# Side-chain preferences of an antibody Fv designed against a Treponema XRE-family regulator

A tyrosine set in a helix was the only aromatic residue in an otherwise largely polar site, rich in lysine and arginine. The target was a Treponema transcriptional regulator with an XRE-family helix-turn-helix domain, and the binder was an antibody Fv. All structures and binding outcomes were computed, not measured.

Target sequence: MSDFWRRVDEELEYLGKNRTYLANKCEFSLTNFNLGIKRGSIPSADTAVKIAAVLGVSVEYLVNGTDNANSSKNHEEEQNQLRLYRKHSEIIKKCEELSSEKEKLLVDFLDKFSKC

Starting binder: VH: EVQLQESGPSLVKPSQTLSLTCSVTGDSDDADDLSWIRKFPGNKLEYMGYIQDDDYVFYHPSLKSRISITRDTSKNQHYLQLSSVTTEDTATYYCANEDLAYWGEGTLVTVSA VL: DIVLTQSPATLSVTPGDSVSLSCRASQSIDNFLHWYQQKSHESPRLLIKYTSELLSGIPSRFSGSGSGTDFTLSINSVETEDFGMYFCQQNYNIPNTFGGGTKLEIK

Predicted complex (target, then binder):
């Protein structure tokens, strides 16, 4: 499976969607879509644009793993922060409901839990 | 047109592994992607997981530690394994194609001592 | 998980009546809502996909409508072969989930 399709699957997992959702939103037949994945081929540019738009990422990211060949370190860090926010948005929203004291307890719990 | 048929033991003891086979006949392109669903007593349906034709799998989070979905393309068969079963796993088990348009006949599996 | 709430749990009607079955999602699922019929000792049968797309071979008395969180399966002039269980199912978010079902029974 190509890195393009691996990144597509990773973004779908992040969004909580499956390939059927993506095929439907892109107006592709699921059969043709899965055939491209099985062959490991990168899709045409117009197909890649549709896929990237549904996933909320750039075509460059799906093809190369970074958003900009000329990106600065600060820009790359900003894009990673946006991906992390999208990935964990439900947890972040729940944290906004907590008092500062409860938030500190949660952070301490997560620190201890991650080290188990 | 595709036909799906589940097979396997109808009785499994607690703590054992439930193993089922889904045999696919007919136009295999429509059934390369396959889902497993179970129906509990009381008419509750649960989507257990699926396998894609590149062997990508999804498992329902509540089952992730106990479930395995695999396939053998040379035999046109898909397999479900569910380990450490309890009486709460008693259900009718179905395989179905990706869009759930074609379902097998279902097989009742009872988990009892 | 997206919860699908079907109502009523049981609907008792006379053949010839027209009925509507409700499915309500706990969050928006666009049009990714599908309807199944299951008769005793049979496998589920897909009737409608994507809210309103009637599958080939399903009688035209069945129709689906709705969007977002509120969906309806309608049966115009119920026939005796229509009695059984009806389930809604969503594939908008993983995991795919089913509603609890509505039993359509003869009065």
């Amino acid at each position: 499976m190509s890195d393009f399709w691996r990144r597509v699957d990773e973004e779908l997992e992040y969004l909580g969607k499956n390939r059927t959702y993506l095929a439907n939103k892109c107006e592709f037949s699921l059969t043709n879509f899965n055939l491209g994945i099985k062959r490991g081929s990168i899709p045409s540019a117009d197909t890649a644009v549709k896929i990237a738009a549904v996933l909320g990422v750039s075509v460059e990211y799906l093809v190369n793993g970074t958003d900009n060949a000329n990106s600065s370190k600060n820009h790359e860090e900003e894009q990673n922060q946006l991906r992390l926010y999208r990935k964990h948005s439900e947890i972040i929203k729940k944290c906004e409901e907590l008092s500062s004291e409860k938030e500190k307890l949660l952070v301490d719990f997560l620190d201890k839990f991650s080290k188990c | 047109e595709v036909q799906l048929q589940e097979s396997g033991p109808s009785l499994v003891k607690p703590s054992q592994t439930l193993s089922l086979t889904c045999s696919v006949t007919g136009d295999s392109d429509d059934a390369d992607d396959l889902s497993w669903i179970r129906k509990f007593p009381g008419n509750k349906l649960e989507y257990m997981g699926y396998i894609q034709d590149d062997d990508y799998v999804f498992y329902h989070p509540s089952l992730k530690s106990r479930i395995s979905i695999t396939r053998d393309t040379s035999k046109n068969q898909h397999y479900l394994q569910l380990s450490s079963v309890t009486t709460e796993d008693t259900a009718t088990y179905y395989c179905a194609n990706e869009d759930l348009a074609y379902w097998g006949e279902g097989t009742l599996v009872t988990v009892s001592a | 998980d997206i919860v699908l709430t079907q109502s009523p749990a049981t609907l008792s009607v006379t053949p010839g009546d027209s009925v509507s079955l409700s499915c309500r999602a706990s969050q928006s699922i666009d049009n990714f809502l599908h309807w199944y019929q299951q008769k005793s000792h049979e496998s589920p049968r897909l009737l409608i996909k994507y809210t309103s797309e009637l599958l080939s071979g399903i009688p035209s008395r069945f129709s689906g409508s709705g969007s977002g969180t509120d969906f309806t399966l309608s049966i115009n002039s119920v026939e005796t072969e229509d009695f059984g269980m009806y389930f809604c199912q969503q594939n908008y978010n993983i995991p795919n989930t089913f509603g609890g079902g509505t039993k359509l029974e003869i009065k």

The prefixes H: and L: mark the binder's heavy and light chains, and target residues carry no prefix. Numbering is sequential along each chain. Each mutant was compared with the parent sequence, the best design at that point.

## H:Y56H/L:Y92T

H:Tyr56 grazed Asp9 and Arg19, while L:Tyr92 packed against Lys17 and Tyr21 and hydrogen-bonded to Lys17 through its backbone. Relative to the parent sequence, the mutant was predicted to bind worse. It could not be placed reliably on the target, and the two mutations could not be judged separately.

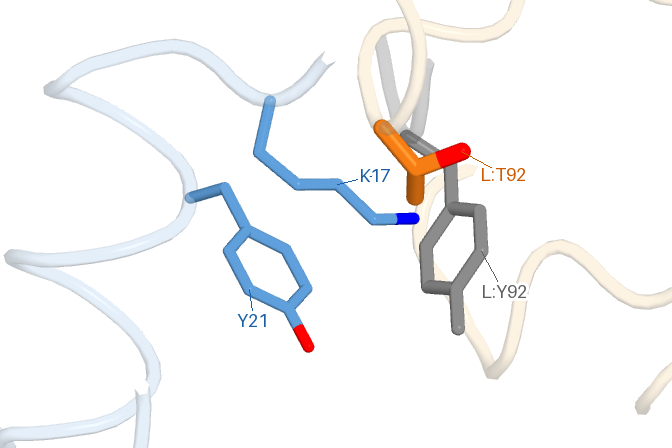
L:Y92T beside Lys17 and Tyr21, with the old side chain gray, the new one orange and target residues blue. Throughout, dashed lines are the polar contacts of just the one model drawn; a bond that most other predictions lack is treated as absent in the text.

## L:Y92Q

Here glutamine alone replaced the ring lying against Lys17 and Tyr21. The modelled complex was likely far looser than with the parent sequence. No dependable pose emerged, suggesting that a flexible amide could not stand in for a flat aromatic surface.

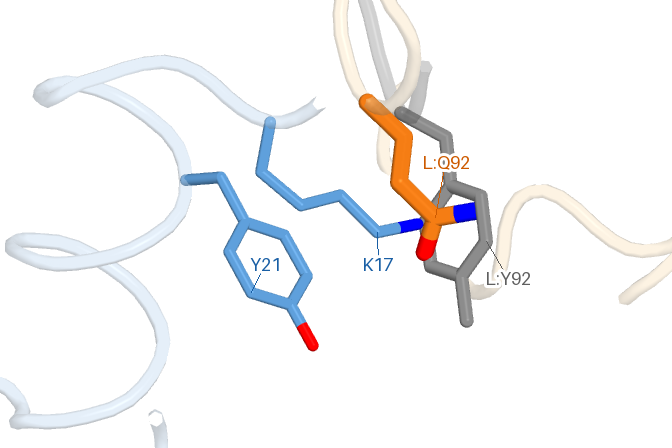
L:Y92Q with Lys17 and Tyr21.

## H:Y50W

H:Tyr50 made only slight contact with Asn18. The predicted affinity conferred by tryptophan trailed that of the parent sequence. The binding geometry was uncertain; the larger indole may have been difficult to accommodate.

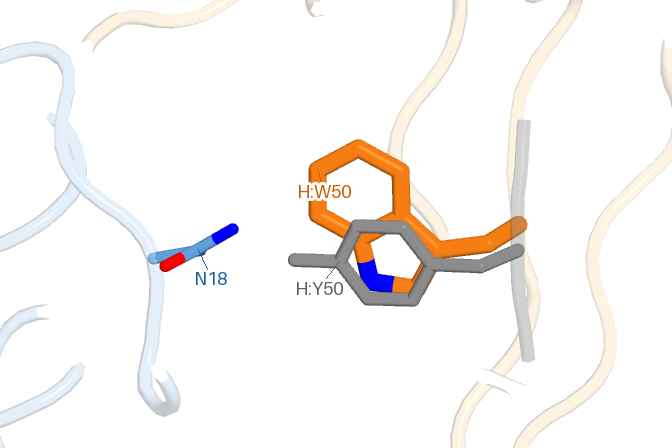
H:Y50W with Asn18.

## H:D54Y

H:Asp54 formed a salt bridge with Arg19 but lay near the like charge of Asp9. The predicted consequence of tyrosine was strengthened binding, and the mutant became the parent sequence. H:Tyr54 packed against Met1 and hydrogen-bonded to the backbones of Met1 and Lys38, while H:Glu98 replaced H:Asp33 as the partner of Asn34. Relieved repulsion and the new contacts plausibly outweighed the lost salt bridge.

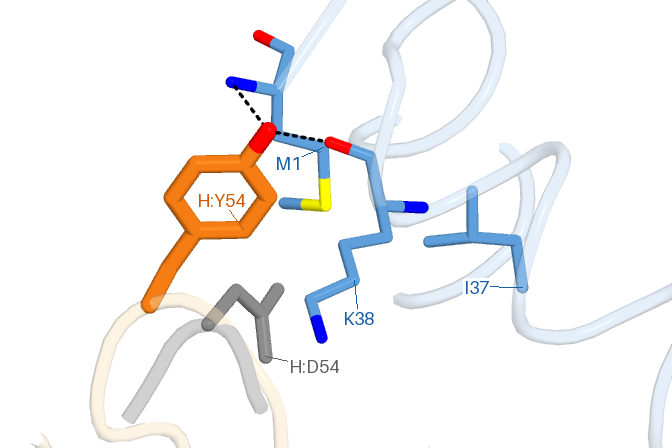
H:D54Y with Met1, Ile37 and Lys38, the old binder superimposed on the new pose.

## H:E98T/L:N31P/L:Y92V

H:Glu98 hydrogen-bonded to Thr20 and Asn34 and packed against Leu30, L:Asn31 had no consistent partner, and L:Tyr92 rested on Lys17 and Tyr21. Should the binder carry these mutations, its affinity was expected to fall sharply. Neither H:Thr98 nor L:Pro31 engaged the target, and L:Val92 retained Tyr21 but bonded through its backbone to Asn18. Despite a new H:Asp53 salt bridge with Arg19, H:Tyr54 lost its hydrogen bonds and L:Asp30 its salt bridge with Lys25. No single mutation could be blamed.

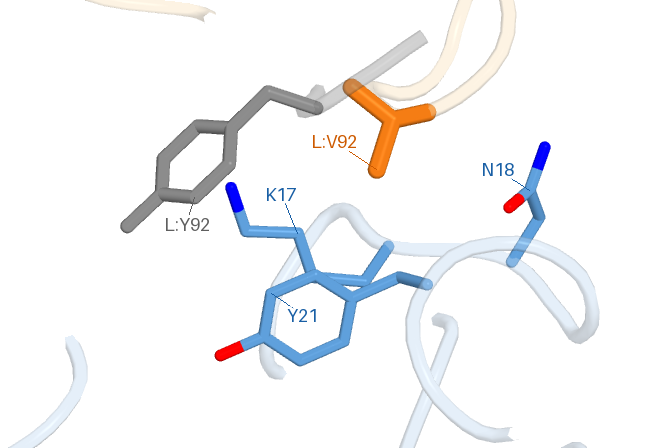
L:Y92V with Lys17, Asn18 and Tyr21.

## L:T51V

L:Thr51, in CDR-L2, had no lasting contact with the target. Relative to the parent sequence, the mutant was predicted to bind about the same, and it was not retained. The similarly sized valine also stayed clear of the interface.

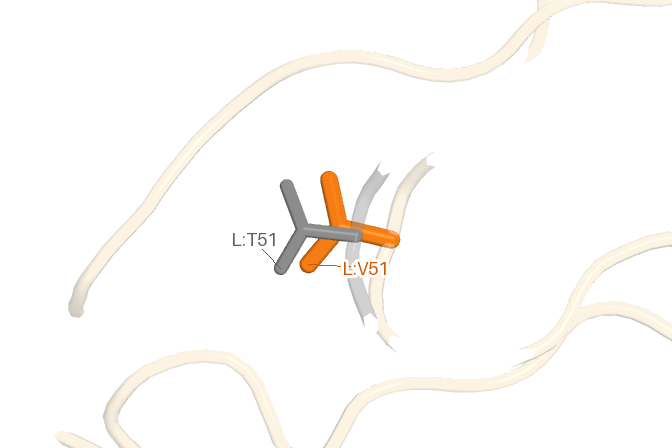
L:T51V, with no target residue near enough to be drawn.

## H:D33N/L:I94N

H:Asp33 now only brushed Asn34, while L:Ile94 packed along Gly16, Lys17 and Asn18 and shared a backbone hydrogen bond with Gly16. The complex was predicted to be tighter than with the parent sequence, and both mutations were carried forward. H:Asn33 remained marginal, whereas L:Asn94 kept the Gly16 bond and added one to the Lys17 backbone. H:Tyr50 also settled against Asn18. An amide may have suited this loop's polar backbone, although neither mutation was tested alone.

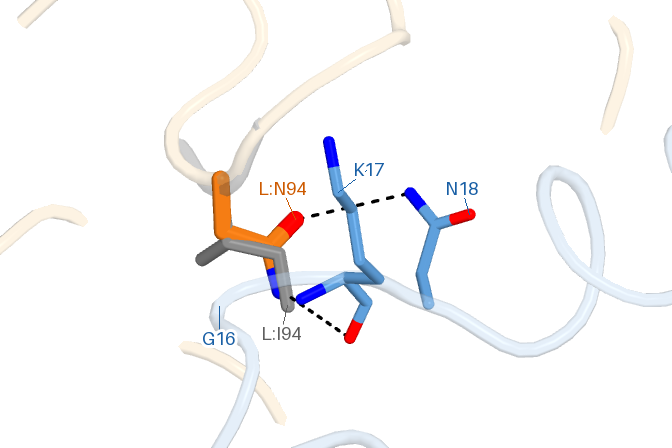
L:I94N with Gly16, Lys17 and Asn18.

## H:Q52V/H:Y56I/L:D30E

H:Gln52 packed against Arg19, H:Tyr56 skimmed Asp9, Glu13 and Arg19, and L:Asp30 paired with Lys25. The mutant's predicted affinity exceeded that of the parent sequence, which it replaced. H:Val52 and L:Glu30 preserved their predecessors' interactions, and H:Ile56 packed against Met1 and Asp9, although H:Glu98 lost its bond to Thr20. Closer packing by the branched side chains could explain the gain, but credit belonged to the set.

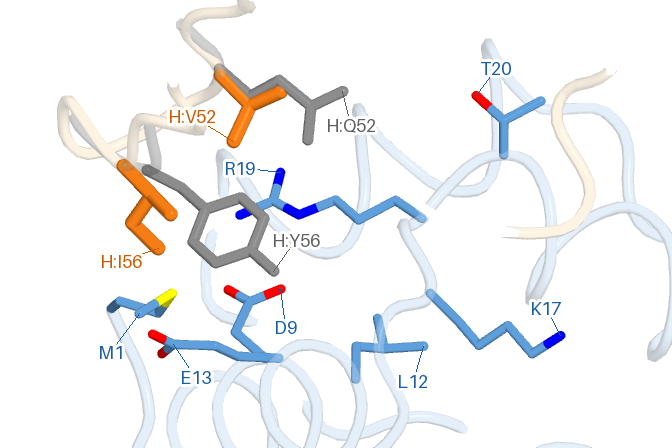
H:Y56I and H:Q52V with Met1, Asp9, Leu12, Glu13, Lys17, Arg19 and Thr20.

## H:N33H/L:F32Y/L:N93L

H:Asn33 lightly touched Arg19 and Asn34, L:Phe32 packed against Tyr21, Asn24 and Lys25, and L:Asn93 hydrogen-bonded to Lys17. The predicted consequence was weakened binding. H:His33 bonded to Asn34, and L:Tyr32 bonded to Asn24 and the Tyr21 backbone but left Lys25. L:Leu93 traded Lys17 for packing on Gly16, and L:Asn94 lost a bond to Asn18. The new hydrogen bonds may not have repaid these losses and the cost of shedding water.

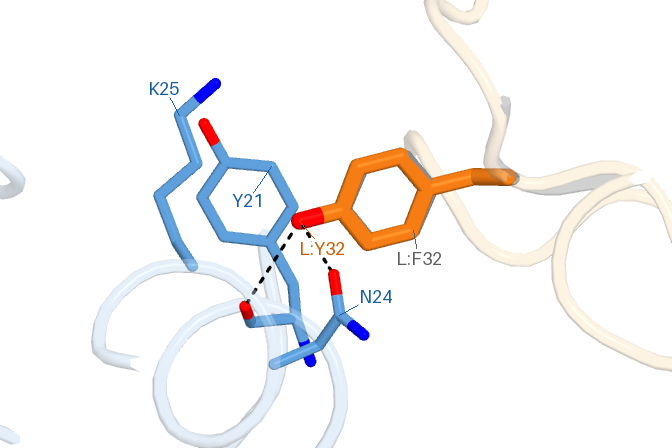
L:F32Y with Tyr21, Asn24 and Lys25.

## L:Y92F

L:Tyr92 packed against Tyr21 and held Lys17 through its backbone. With phenylalanine, affinity was expected to hold roughly steady, and the parent sequence stood. Both interactions survived. Together with the glutamine, threonine and valine mutants, this suggested that the ring mattered and its hydroxyl did not.

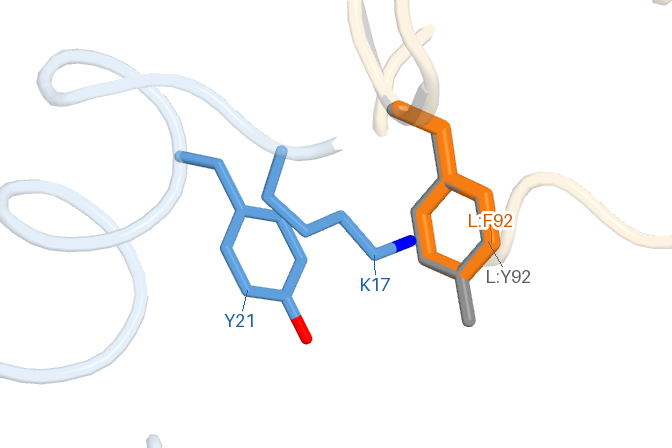
L:Y92F with Lys17 and Tyr21.

## L:N93L

The Lys17 partner L:Asn93 was now mutated alone. Relative to the parent sequence, the mutant was expected to bind much the same, and it was set aside. Leucine packed against Gly16, perhaps offsetting its lost hydrogen bond and those of L:Asn94 to Lys17 and Asn18. The earlier predicted weakening therefore probably involved H:N33H or L:F32Y.

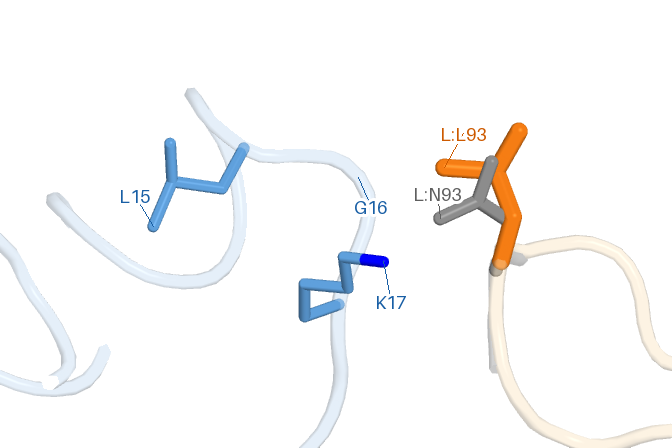
L:N93L with Leu15, Gly16 and Lys17.

## H:N33Y/H:I56F/L:Y50V

H:Asn33 lay at the fringe of Arg19 and Asn34, H:Ile56 packed against Met1 and Asp9, and L:Tyr50 covered Asn24. The modelled complex was likely much looser than with the parent sequence. H:Tyr33 reached Arg19, H:Phe56 exchanged Met1 for Glu13, and L:Val50 scarcely met Asn24. H:Tyr54 also lost Ile37, and H:Asp53 lost Lys38. The added rings may have displaced CDR-H2 while valine left a gap, but the effects were inseparable.

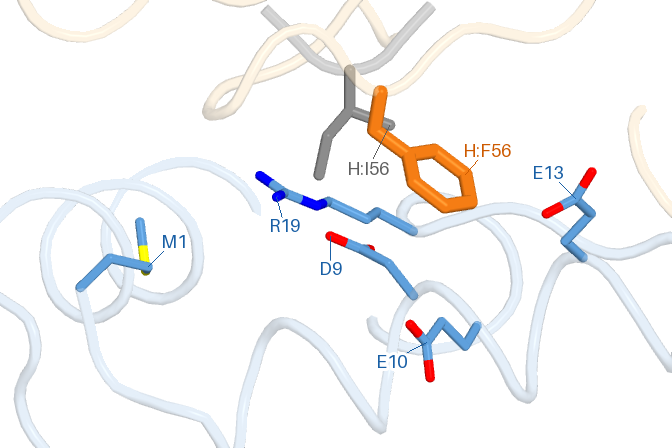
H:I56F with Met1, Asp9, Glu10, Glu13 and Arg19.

## H:V57T/L:N31K/L:N91S

H:Val57 had no regular partner, L:Asn31 grazed Asn24, and L:Asn91 brushed Asn18, Thr20 and Tyr21. The predicted affinity roughly equalled that of the parent sequence, which was kept. H:Thr57 stayed out of contact, L:Ser91 only grazed Tyr21, and L:Lys31 hydrogen-bonded to Asn24. Elsewhere, H:Asp53 gained a backbone bond to Arg19 and L:Asn94 lost its bond to Asn18, so small changes may have cancelled.

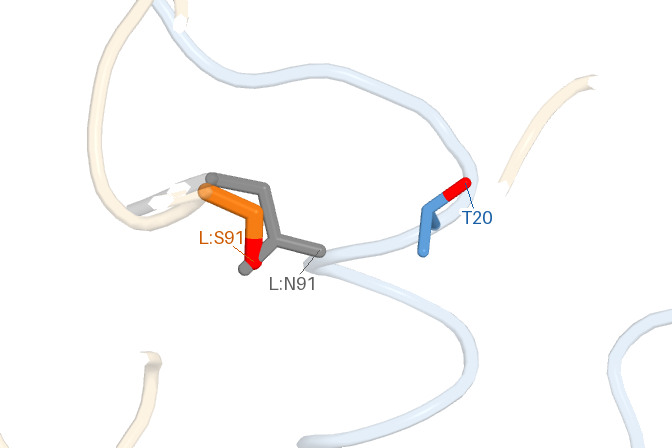
L:N91S with Thr20.

## L:N31K

L:Asn31, at the edge of Asn24, was next replaced alone. The predicted consequence was essentially preserved binding, and the mutation was not adopted. This time lysine merely brushed Asn24, so its earlier hydrogen bond appeared unreliable.

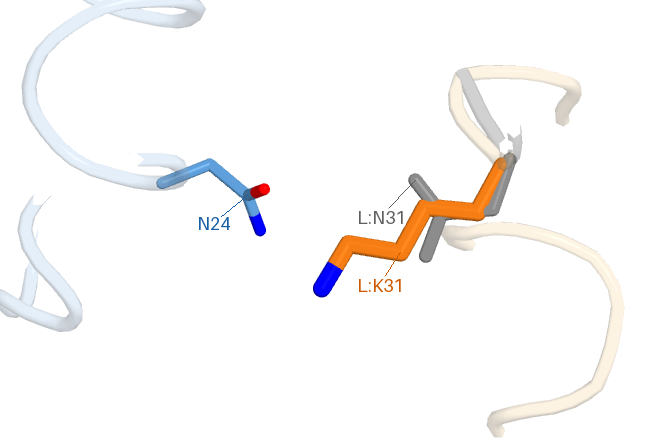
L:N31K with Asn24.

## H:D32I

H:Asp32 formed a salt bridge with Lys38. Should the binder carry isoleucine there, its affinity was expected to remain about level, and the parent sequence was unchanged. Isoleucine made no persistent contact, but H:Asp30 took over the salt bridge, which probably masked the loss.

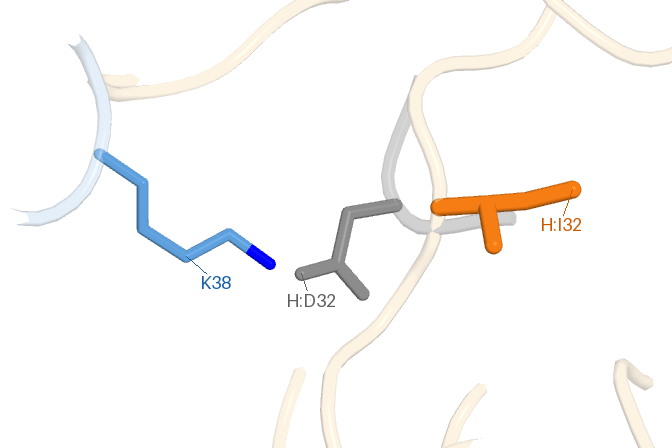
H:D32I with Lys38.

## H:V52D

H:Val52 packed against Arg19. Relative to the parent sequence, the aspartate mutant was predicted to bind far worse. H:Asp52 formed a salt bridge with Arg19 but sat close to Asp9. H:Tyr50 lost Asn18, H:Asp53 lost its packing on Lys38, and H:Tyr54 lost its bond to that residue's backbone. Since neutral glutamine and valine were both accommodated, charge repulsion was a plausible cause.

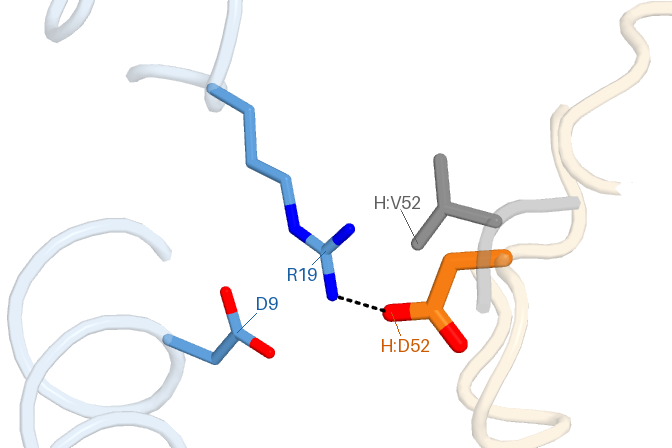
H:V52D with Asp9 and Arg19.

## The resulting design and the preferences of the site

The best design combined H:D33N/H:Q52V/H:D54Y/H:Y56I with L:D30E/L:I94N. It had a confidently modelled interface and was predicted to bind far better than the starting binder.

Final binder: VH: EVQLQESGPSLVKPSQTLSLTCSVTGDSDDADNLSWIRKFPGNKLEYMGYIVDYDIVFYHPSLKSRISITRDTSKNQHYLQLSSVTTEDTATYYCANEDLAYWGEGTLVTVSA VL: DIVLTQSPATLSVTPGDSVSLSCRASQSIENFLHWYQQKSHESPRLLIKYTSELLSGIPSRFSGSGSGTDFTLSINSVETEDFGMYFCQQNYNNPNTFGGGTKLEIK

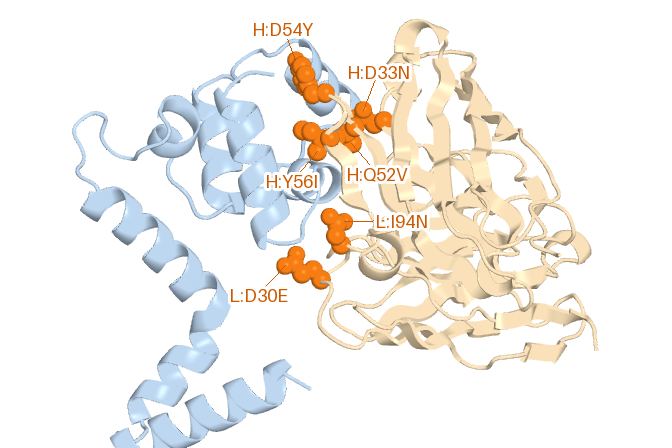
The final complex, with the target pale blue, the binder pale orange and side chains that differ from the start as orange spheres.

On the light chain, the predictions favored an aromatic ring at L:92, either tyrosine or phenylalanine, against Tyr21. L:Phe32 and L:Tyr50 supplied further packing around Asn24, an acid at L:30 paired with Lys25, and L:Asn94 bonded along the Gly16 to Asn18 loop, though the evidence for these came from contacts and combined mutations. L:31, L:51 and L:93 tolerated the lysine, valine and leucine tested singly there.

On the heavy chain, the predictions favored uncharged residues near Asp9: tyrosine at H:54, reaching Met1, Ile37 and Lys38, and, less certainly, valine at H:52 and isoleucine at H:56. Acids found partners elsewhere, with H:Asp53 at Arg19, H:Asp32 or H:Asp30 at Lys38, and H:Glu98 at Asn34. The predictions argued against aspartate at H:52 or H:54, even when it paired with Arg19, against tryptophan at H:50, and against removing the ring at L:92.